Antibody design against a YbaB/EbfC family protein

The surface this antibody covers is mostly helical. A stretch near the target's N-terminus displays aromatic and aliphatic side chains among charged ones, and a segment near the C-terminus adds a patch of small, largely nonpolar residues. The target is a YbaB/EbfC DNA-binding family protein from Micromonosporaceae, and the binder is an Fv with a heavy chain (HC) and a light chain (LC). All structures and binding outcomes here are computed, and none has been checked by experiment.

Target sequence: MWSDEAALDAAARRLDDWEAGFADRAQRARSLAARMRKLTGTAQSPDRSITATVDSSGRLLDLRLDESTRQHSAAQTARQVLATTRAAHADLLRQVTDATRDTLGDDPAGQAVIDAYRPGPGGTGA

Starting antibody: VH: QVQLQQSGTELVMPGASVKMSCKASGYTFTSRVMHWVKQRPGQGLEWIGSILPKNGRTSHNEKFKGKATLTVDESSSTAYMQLSSLTSEDSAVYFCSRFSSGGSAMDYWGQGTSVTVSS VL: DIVLTQSPAILSVSPGERVSFSCRASQNILGNLHWYQQRTNESPRLIIKYASTSFSGIPSRFSGSGSGTDFTLSINSVESEDIADYYCQQAVVLPLTFGGGTKLELK

Predicted complex (target, then binder):
Amino acid sequence: MWSDEAALDAAARRLDDWEAGFADRAQRARSLAARMRKLTGTAQSPDRSITATVDSSGRLLDLRLDESTRQHSAAQTARQVLATTRAAHADLLRQVTDATRDTLGDDPAGQAVIDAYRPGPGGTGA
Amino acid sequence: QVQLQQSGTELVMPGASVKMSCKASGYTFTSRVMHWVKQRPGQGLEWIGSILPKNGRTSHNEKFKGKATLTVDESSSTAYMQLSSLTSEDSAVYFCSRFSSGGSAMDYWGQGTSVTVSS
Amino acid sequence: DIVLTQSPAILSVSPGERVSFSCRASQNILGNLHWYQQRTNESPRLIIKYASTSFSGIPSRFSGSGSGTDFTLSINSVESEDIADYYCQQAVVLPLTFGGGTKLELK
């Protein structure tokens, strides 16, 4: 029965921490939202002839093609642009994941944020 | 089994007060925040306030400060809400609910207490 | 206060259809959004917590998605037992707030 007393003490302290952390969670949400609006994802093709940048909503913000792309067919260049853009989205996801974990730690709300940036069926960018 | 059992239907006069109960069983009563939620007939859900059973701390929706008083009795694992100065606006079903462990979802709800304010 | 706006107010569907419920928050709440089902004359019942995590015992046809300000609850094949009101709720800023609800009904 003293183990029950210790569990009750831990539970009570945890509830007090939750109450105090309520304002902290709100501040973390505001801070993460502000940080995420500023993120961009960027990537280069393996030969560095193509650089793609996506904004925080996942839209293509910038695309740079070097003159060296003239050595490839239009179809090859198009494939490289698509691959580089996917890599830029992966870079954005990595940054979102890092920012979310830095700000929220193990908070279960963080996984929904990360999942919203994950590609694939049913997944959508923010 | 977690259960929140609420007190029965109340028919009261305008200007009176009513005190309803929410008895918890199947979990450690002091381990979870208890909430009170109002639902007027045919309408949505409105949070009234919350209480931390271990220390009696409360948090209220500003709309219900002065209207609702939240208390607990640890020995009976029962939360109480008293509504004062009743008007027809207070006619509603009132639910108690608790937060999930380590979270903020309301995972179990009482069956509701209906309050009707009539002249 | 964080306002949660649910749309539409009423969804009319036939059994077996896919349906989606929208909840939009007035401020970024990250993944701090919970969904409840309330059948006529019953208490609310938690179905999705933290935007996308199914609560224990909830049929797999229910799913949730979204973060930030835009959230979606989906039922991939509506059954007659799903006829209810659906509410979203946030718990990141006091006061705790619910959306106005969406009523799901059969055509």
């Amino acid at each position: 029965m003293w183990s029950d007393e210790a569990a009750l003490d831990a539970a009570a302290r945890r509830l007090d921490d939750w109450e105090a952390g309520f304002a902290d969670r709100a501040q973390r949400a505001r801070s993460l939202a502000a940080r995420m609006r500023k993120l961009t994802g960027t990537a280069q093709s393996p030969d560095r002839s193509i650089t793609a940048t996506v904004d925080s909503s996942g839209r293509l913000l910038d695309l740079r093609l070097d003159e060296s792309t003239r050595q490839h067919s239009a179809a090859q260049t198009a494939r490289q642009v698509l691959a580089t853009t996917r890599a830029a989205h992966a870079d954005l996801l990595r940054q979102v994941t890092d920012a979310t974990r830095d700000t929220l730690g193990d908070d279960p709300a963080g996984q929904a944020v990360i999942d919203a940036y994950r590609p694939g069926p049913g997944g959508t960018g923010a | 089994q977690v259960q929140l059992q609420q007190s029965g239907t109340e028919l009261v006069m305008p200007g009176a007060s009513v005190k309803m109960s929410c008895k918890a069983s199947g979990y450690t009563f002091t381990s979870r925040v208890m909430h009170w939620v109002k639902q007027r007939p045919g309408q949505g859900l409105e949070w009234i306030g919350s209480i931390l059973p271990k220390n009696g701390r409360t948090s209220h929706n500003e709309k219900f400060k002065g209207k609702a008083t939240l208390t607990v009795d640890e020995s009976s694992s029962t939360a109480y809400m008293q509504l004062s100065s009743l008007t027809s606006e207070d006619s509603a079903v009132y639910f108690c609910s608790r937060f999930s462990s380590g979270g903020s979802a309301m995972d179990y709800w009482g069956q509701g207490t209906s309050v009707t304010v009539s002249s | 206060d964080i306002v949660l706006t649910q749309s539409p107010a009423i969804l009319s569907v036939s059994p077996g259809e896919r349906v989606s419920f929208s909840c939009r928050a007035s401020q970024n709440i990250l993944g701090n959004l919970h969904w409840y089902q309330q059948r006529t004359n019953e208490s609310p019942r938690l179905i999705i917590k933290y935007a996308s995590t199914s609560f224990s015992g909830i049929p797999s046809r229910f799913s949730g998605s979204g973060s930030g300000t835009d959230f979606t609850l989906s039922i991939n094949s509506v059954e007659s037992e799903d006829i209810a009101d659906y509410y979203c709720q946030q718990a990141v800023v006091l006061p705790l707030t619910f959306g106005g609800g969406t009523k799901l009904e059969l055509k």

Residues are numbered sequentially along each chain rather than by an antibody convention. Each mutant is made from, and compared with, the best design so far, called the template.

Mutant 1. Computationally, the binder carrying LC Leu96Ile binds less well than the template. Leu96, in CDR-L3, rests against target Phe22, and the mutant yields no reliable pose. Isoleucine is just as hydrophobic but branches closer to the backbone, so shape may matter here.

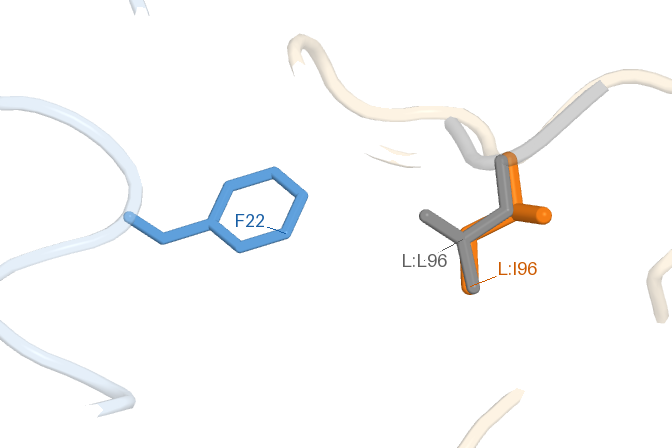
LC Leu96Ile overlaid on the template's pose near target Phe22, with the old side chain gray, the new one orange and target residues blue. Only one of the repeated predictions is pictured each time, with dashes for its possible hydrogen bonds; some don't hold up in repeat predictions, and the text doesn't count them.

Mutant 2. With LC Leu30Phe, the binder is predicted to engage the target less readily. Leu30, in CDR-L1, bridges the two target segments by touching Ala29, Leu32, Leu104 and Val113. The mutant cannot be placed with confidence, perhaps because a rigid ring fits poorly among those side chains.

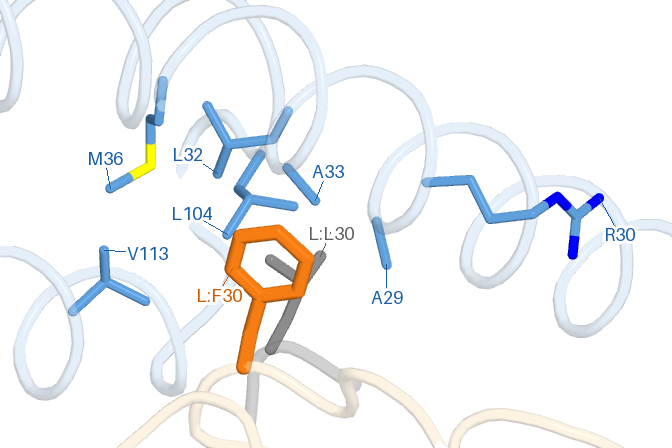
LC Leu30Phe with target Ala29, Leu32, Leu104 and Val113.

Mutant 3. The modelled effect of LC Leu94Phe is unfavorable for binding. Leu94 is another CDR-L3 residue lying against target Phe22. Pairing aromatic rings can be productive, but no dependable pose emerges, and one possible reason is that the space suits leucine better.

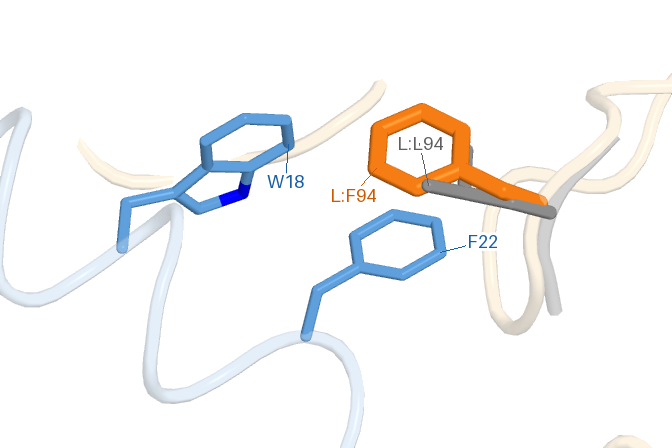
LC Leu94Phe overlaid on the template's pose near target Trp18 and Phe22.

Mutant 4. I read LC Ala91Leu as a predicted gain for binding. Ala91, in CDR-L3, only grazes target Phe22 and Arg25. Leucine reaches far enough to pack against Phe22, its backbone hydrogen-bonds to Arg25, and neighboring LC Val92 picks up target Ala26. The larger side chain probably fills spare room. This mutant becomes the template.

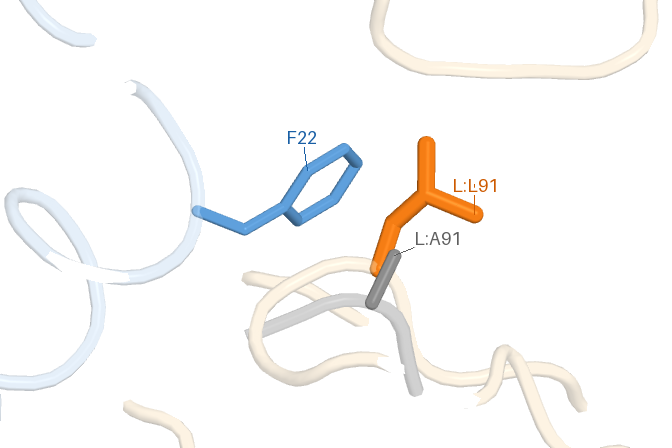
LC Ala91Leu with target Phe22.

Mutant 5. In the calculation, the binder carrying LC Leu30Tyr binds far less well than the template. The leucine's contacts with target Ala29, Leu32, Leu104 and Val113 give way to an uncertain pose. As with phenylalanine, the ring may be too bulky, and burying a hydroxyl in this nonpolar site could add to the cost.

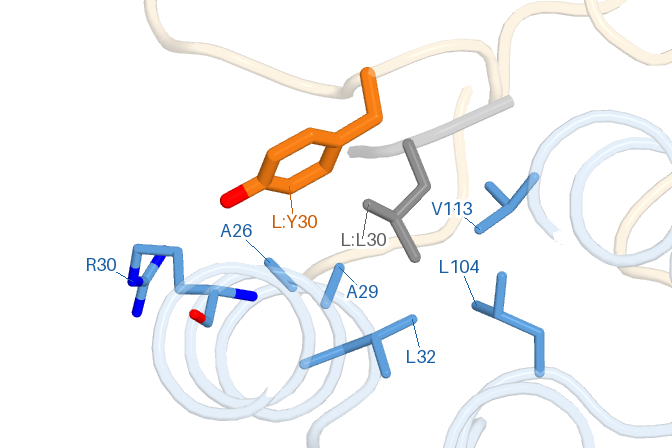
LC Leu30Tyr with target Ala29, Leu32, Leu104 and Val113.

Mutant 6. Given HC Asn55Asp and LC Gly31Arg together, the binder is expected to bind much less readily. In the template, Asn55 of CDR-H2 brushes target Asp16, while Gly31 of CDR-L1 sits just off target Ala109, Ala112 and Val113. No trustworthy pose results. Aspartate could repel Asp16, and arginine could crowd the nonpolar patch, but the pair does not tell us which matters.

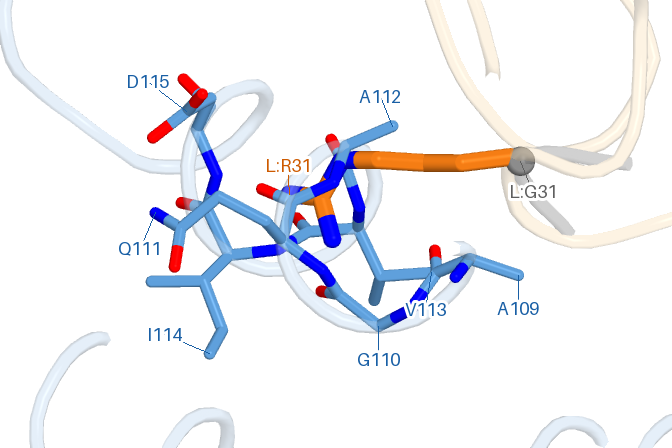
LC Gly31Arg overlaid on the template's pose near target Ala109, Ala112 and Val113.

Mutant 7. For HC Val33Phe, the computed effect on binding is unfavorable. Val33, in CDR-H1, packs against target Trp18, whereas the mutant has no well-defined pose. The compact valine may leave room for the tryptophan that a longer side chain does not.

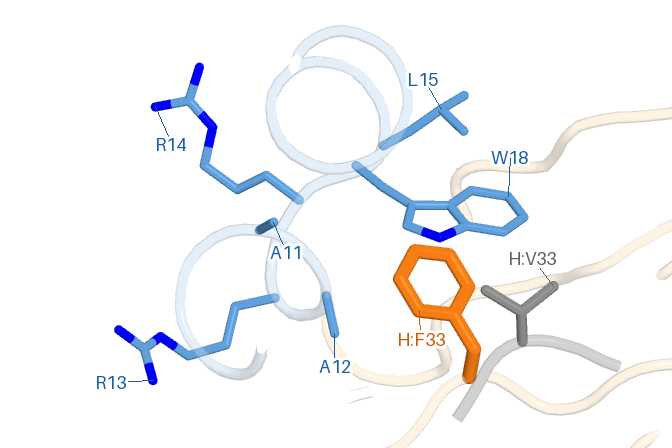
HC Val33Phe with target Arg14, Leu15 and Trp18.

Mutant 8. As I see it, LC Asn32Trp is a large predicted gain. Asn32, in CDR-L1, packs only on target Arg25. Tryptophan keeps that contact, extends to Leu104, Asp107 and Ala109, and hydrogen-bonds to Asp107. An indole offers both a broad nonpolar face and an NH donor, which plausibly suits this mixed surface between the two target segments. The mutant is the new template.

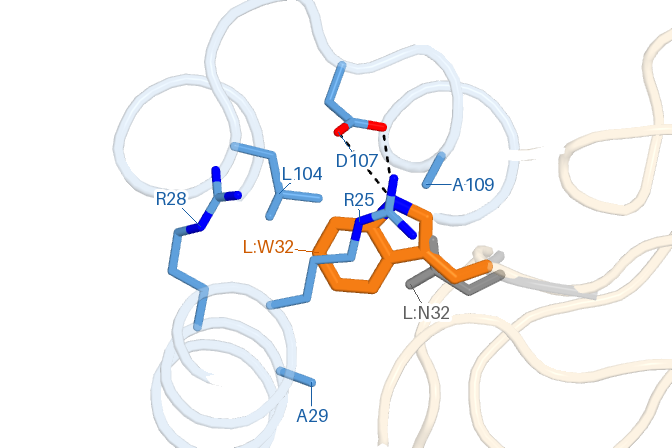
LC Asn32Trp with target Arg25, Leu104, Asp107 and Ala109.

Mutant 9. The binder carrying HC Ser59Arg and LC Leu94Tyr compares unfavorably with the template in the model. Ser59, in CDR-H2, touches target Trp18 and hydrogen-bonds to Glu19; arginine makes no lasting contact, despite that nearby acid. Tyr94 retains target Phe22 but gives up the leucine's contact with Glu19. LC Trp32 gains target Arg28, yet other CDR-H2 contacts with Trp18 and Asp16 disappear. Either substitution could be responsible.

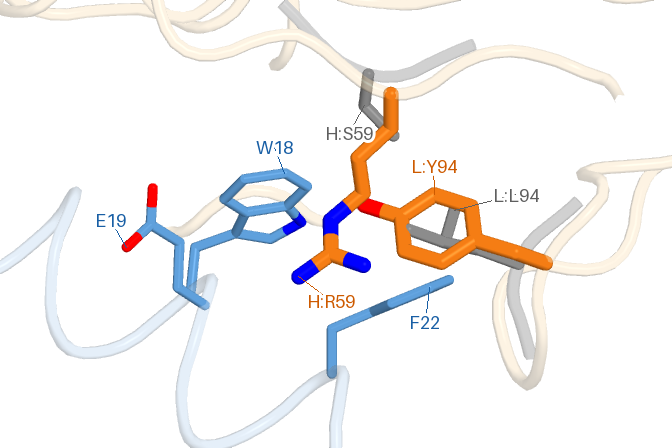
LC Leu94Tyr and HC Ser59Arg with target Trp18, Glu19 and Phe22.

Mutant 10. With HC Gly102Tyr, the binder is predicted to bind about as before. Gly102, in CDR-H3, has no consistent contact, while tyrosine packs against target Arg14 and hydrogen-bonds to it. Why this brings no advantage is unclear, though an exposed hydrogen bond often just replaces one with water. The template is unchanged.

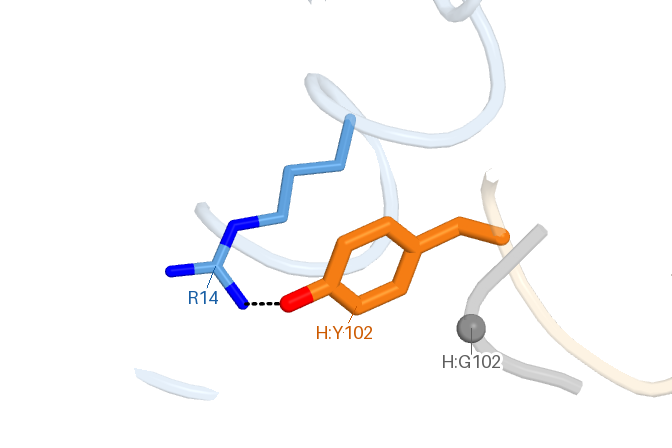
HC Gly102Tyr with target Arg14.

Mutant 11. The combined effect of HC Val33Leu and LC Asn28Asp is computed to be unfavorable. Leu33 keeps target Trp18 and adds Leu15, and HC His35 also meets Trp18. In CDR-L1, Asp28 touches target Ala33 as asparagine does. However, HC Leu52 and Lys54 lose contact with target Asp16, including the lysine's salt bridge. That loss may outweigh the added packing, but it cannot be assigned to one substitution.

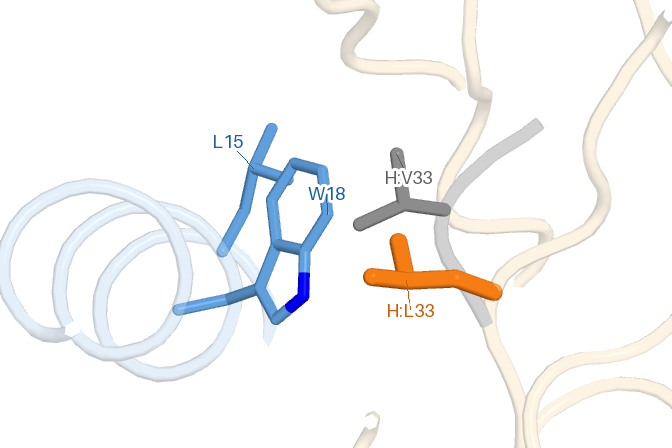
HC Val33Leu with target Leu15 and Trp18.

Mutant 12. I count HC Ser59Asn with LC Leu96Gln as a predicted loss. Asn59 scarcely reaches target Trp18 and Glu19, and it lacks the serine's hydrogen bond. Gln96 only skims target Phe22, where leucine packs, and HC Lys54 no longer packs on target Asp16. Both amides seem poor partners for these aromatic residues, although their effects are not separated.

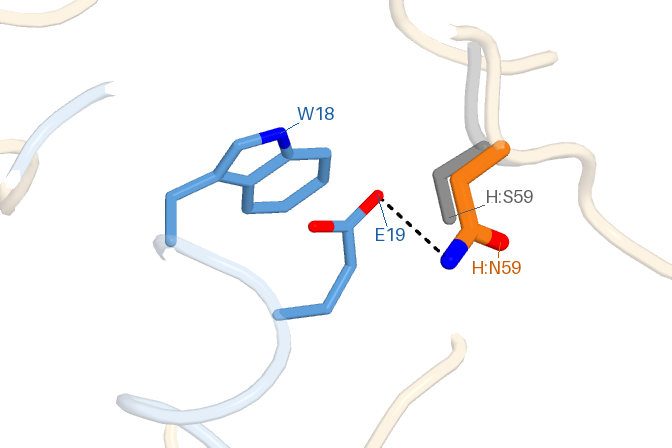
HC Ser59Asn with target Trp18 and Glu19.

Mutant 13. Computationally, the binder carrying HC Ser50Arg and LC Leu30Phe fares far worse than the template. Ser50, in CDR-H2, lies against target Trp18, and Leu30 occupies its nonpolar site between the target segments. The mutant's placement is unreliable. Leu30Phe is unfavorable alone in mutant 2, and a long, charged arginine beside Trp18 may compound the problem.

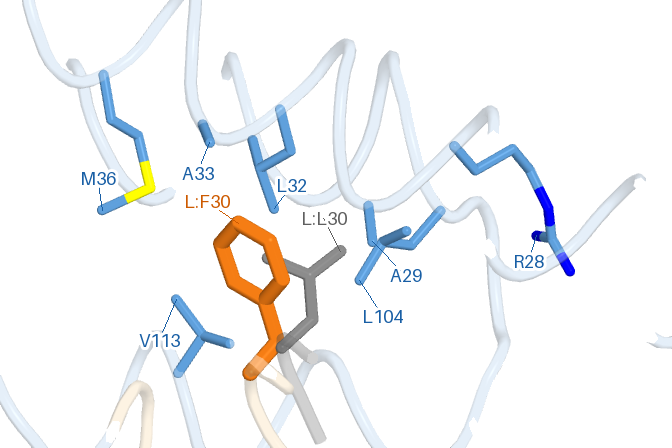
LC Leu30Phe with target Ala29, Leu32, Leu104 and Val113.

Mutant 14. After HC Gly103Phe, the binder is expected to bind much as the template does. Gly103, in CDR-H3, makes only glancing contact with target Phe22 and Arg25. Phenylalanine packs on Arg14, Leu15 and Trp18, and the backbone at HC 102 and 103 hydrogen-bonds to Arg25. A hydrogen bond to the backbone of target Asp16 passes from HC Arg57 to HC Asn55. The richer contacts do not explain the level result, and the substitution is not kept.

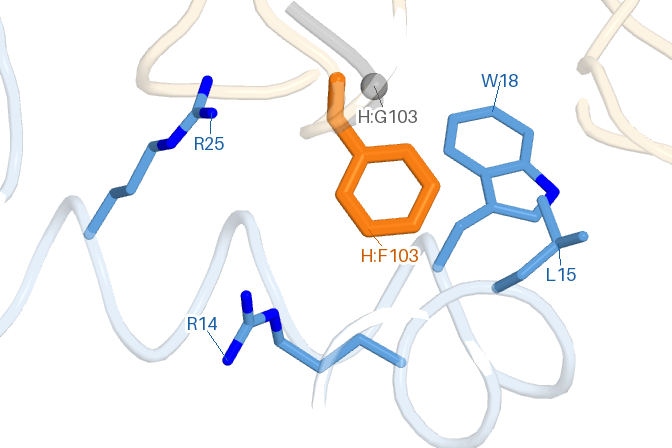
HC Gly103Phe with target Arg14, Leu15, Trp18 and Arg25.

Mutant 15. The modelled effect of HC Leu52Asp with HC Ser59Leu is favorable. Leu52, in CDR-H2, packs on target Leu15 and Asp16; aspartate stays against Leu15, hydrogen-bonds to its backbone and forms a salt bridge with Arg14. Leu59 trades the serine's hydrogen bond for packing across target Leu15, Trp18 and Glu19. Elsewhere, HC Val33 shifts from Trp18 to Arg14, HC Ser50 leaves Trp18, and HC Lys54 stops packing on Asp16. HC Arg32 pairs with target Asp9, though it also nears the like-charged Arg13. Charge pairing and nonpolar coverage may both help, and the two substitutions enter the template together.

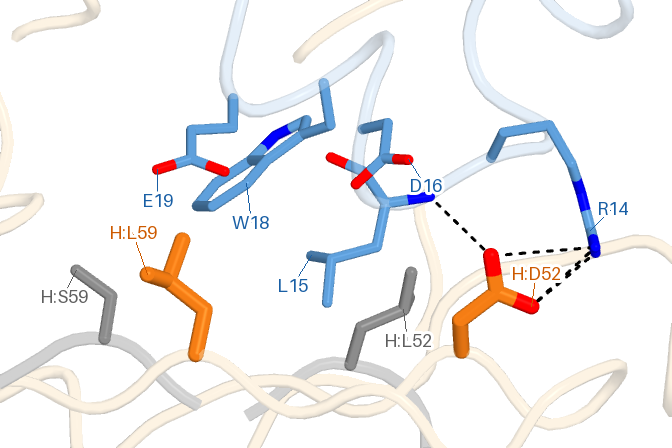
HC Ser59Leu and HC Leu52Asp with target Arg14, Leu15, Trp18 and Glu19.

Mutant 16. To my eye, HC Arg98Lys makes little difference to predicted binding. Neither side chain at this CDR-H3 position holds a contact with the target, and the positive charge is conserved, which fits a neutral result. LC Tyr50 gains a contact with target Leu8, but the template stays as it is.

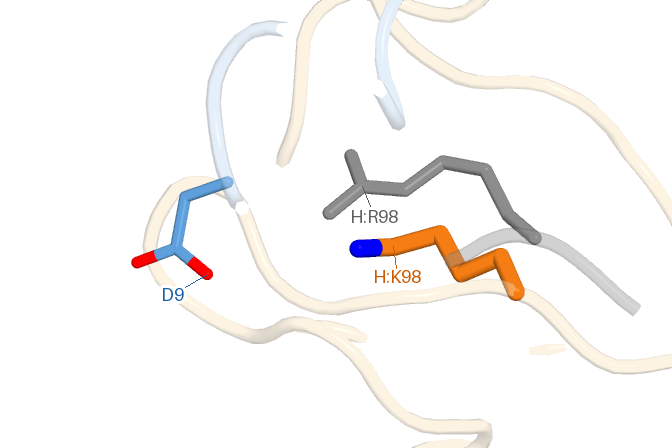
HC Arg98Lys with target Asp9.

Mutant 17. In the model, the binder carrying the reversion LC Trp32Asn binds far less well than the template. Tryptophan spans target Arg25, Arg28, Ala29, Leu104, Asp107 and Ala109, with a hydrogen bond to Asp107. Asparagine barely reaches Asp107 and Ala109. LC Leu91 gains packing on target Trp18 and Phe22, while HC Trp47 loses Trp18 and HC Arg57 loses Leu15. The result supports the indole's importance in this later template too.

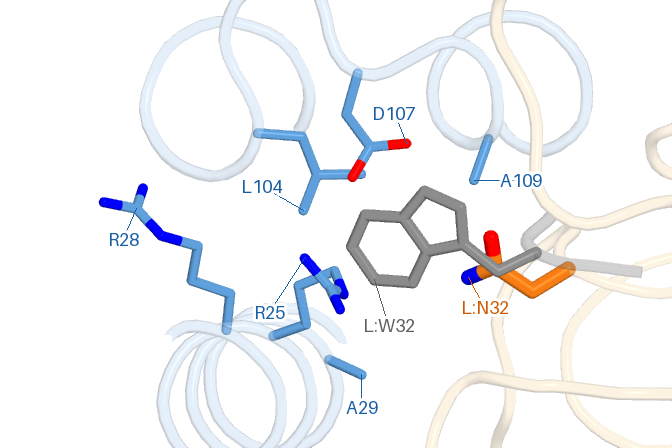
LC Trp32Asn with target Arg25, Leu104, Asp107 and Ala109.

The best design overall is mutant 15, which carries LC Ala91Leu, LC Asn32Trp, HC Leu52Asp and HC Ser59Leu. It is predicted to bind far better than the starting antibody, and its interface is modelled with confidence.

Final antibody: VH: QVQLQQSGTELVMPGASVKMSCKASGYTFTSRVMHWVKQRPGQGLEWIGSIDPKNGRTLHNEKFKGKATLTVDESSSTAYMQLSSLTSEDSAVYFCSRFSSGGSAMDYWGQGTSVTVSS VL: DIVLTQSPAILSVSPGERVSFSCRASQNILGWLHWYQQRTNESPRLIIKYASTSFSGIPSRFSGSGSGTDFTLSINSVESEDIADYYCQQLVVLPLTFGGGTKLELK

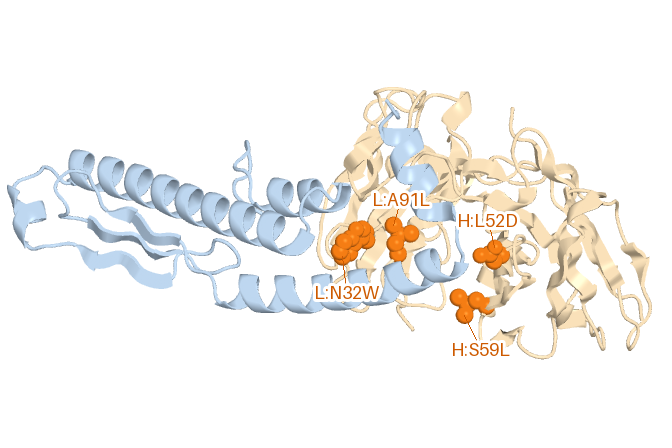
The whole final complex, with the target pale blue, the binder pale orange and side chains that differ from the start shown as orange spheres.

The predictions favor a binder that ties the two target segments together through CDR-L1. Tryptophan at LC 32 has the strongest support, covering the surface from target Arg25 to Leu104 and hydrogen-bonding to Asp107. Beside it, LC 30 prefers leucine to either aromatic residue tried.

Around target Trp18 and Phe22, the models favor aliphatic packing from leucines at LC 91, 94 and 96 and HC 59, with HC His35, Trp47 and Phe99 also meeting Trp18. The charged residues nearby are met by opposite charges: HC Asp52 for target Arg14, HC Arg57 for Asp16 and Glu19, and HC Arg32 for Asp9. The evidence for Asp52 and Leu59 applies only to the pair.

The predictions argue against aromatic rings at LC 30, LC 94 and HC 33, and against isoleucine at LC 96. Arginine at LC 31, HC 50 or HC 59 is also suspect, though each appears only alongside another substitution. Aromatic residues at HC 102 or 103 add contacts without improving predicted binding, so close fit appears to matter more on this target than added bulk.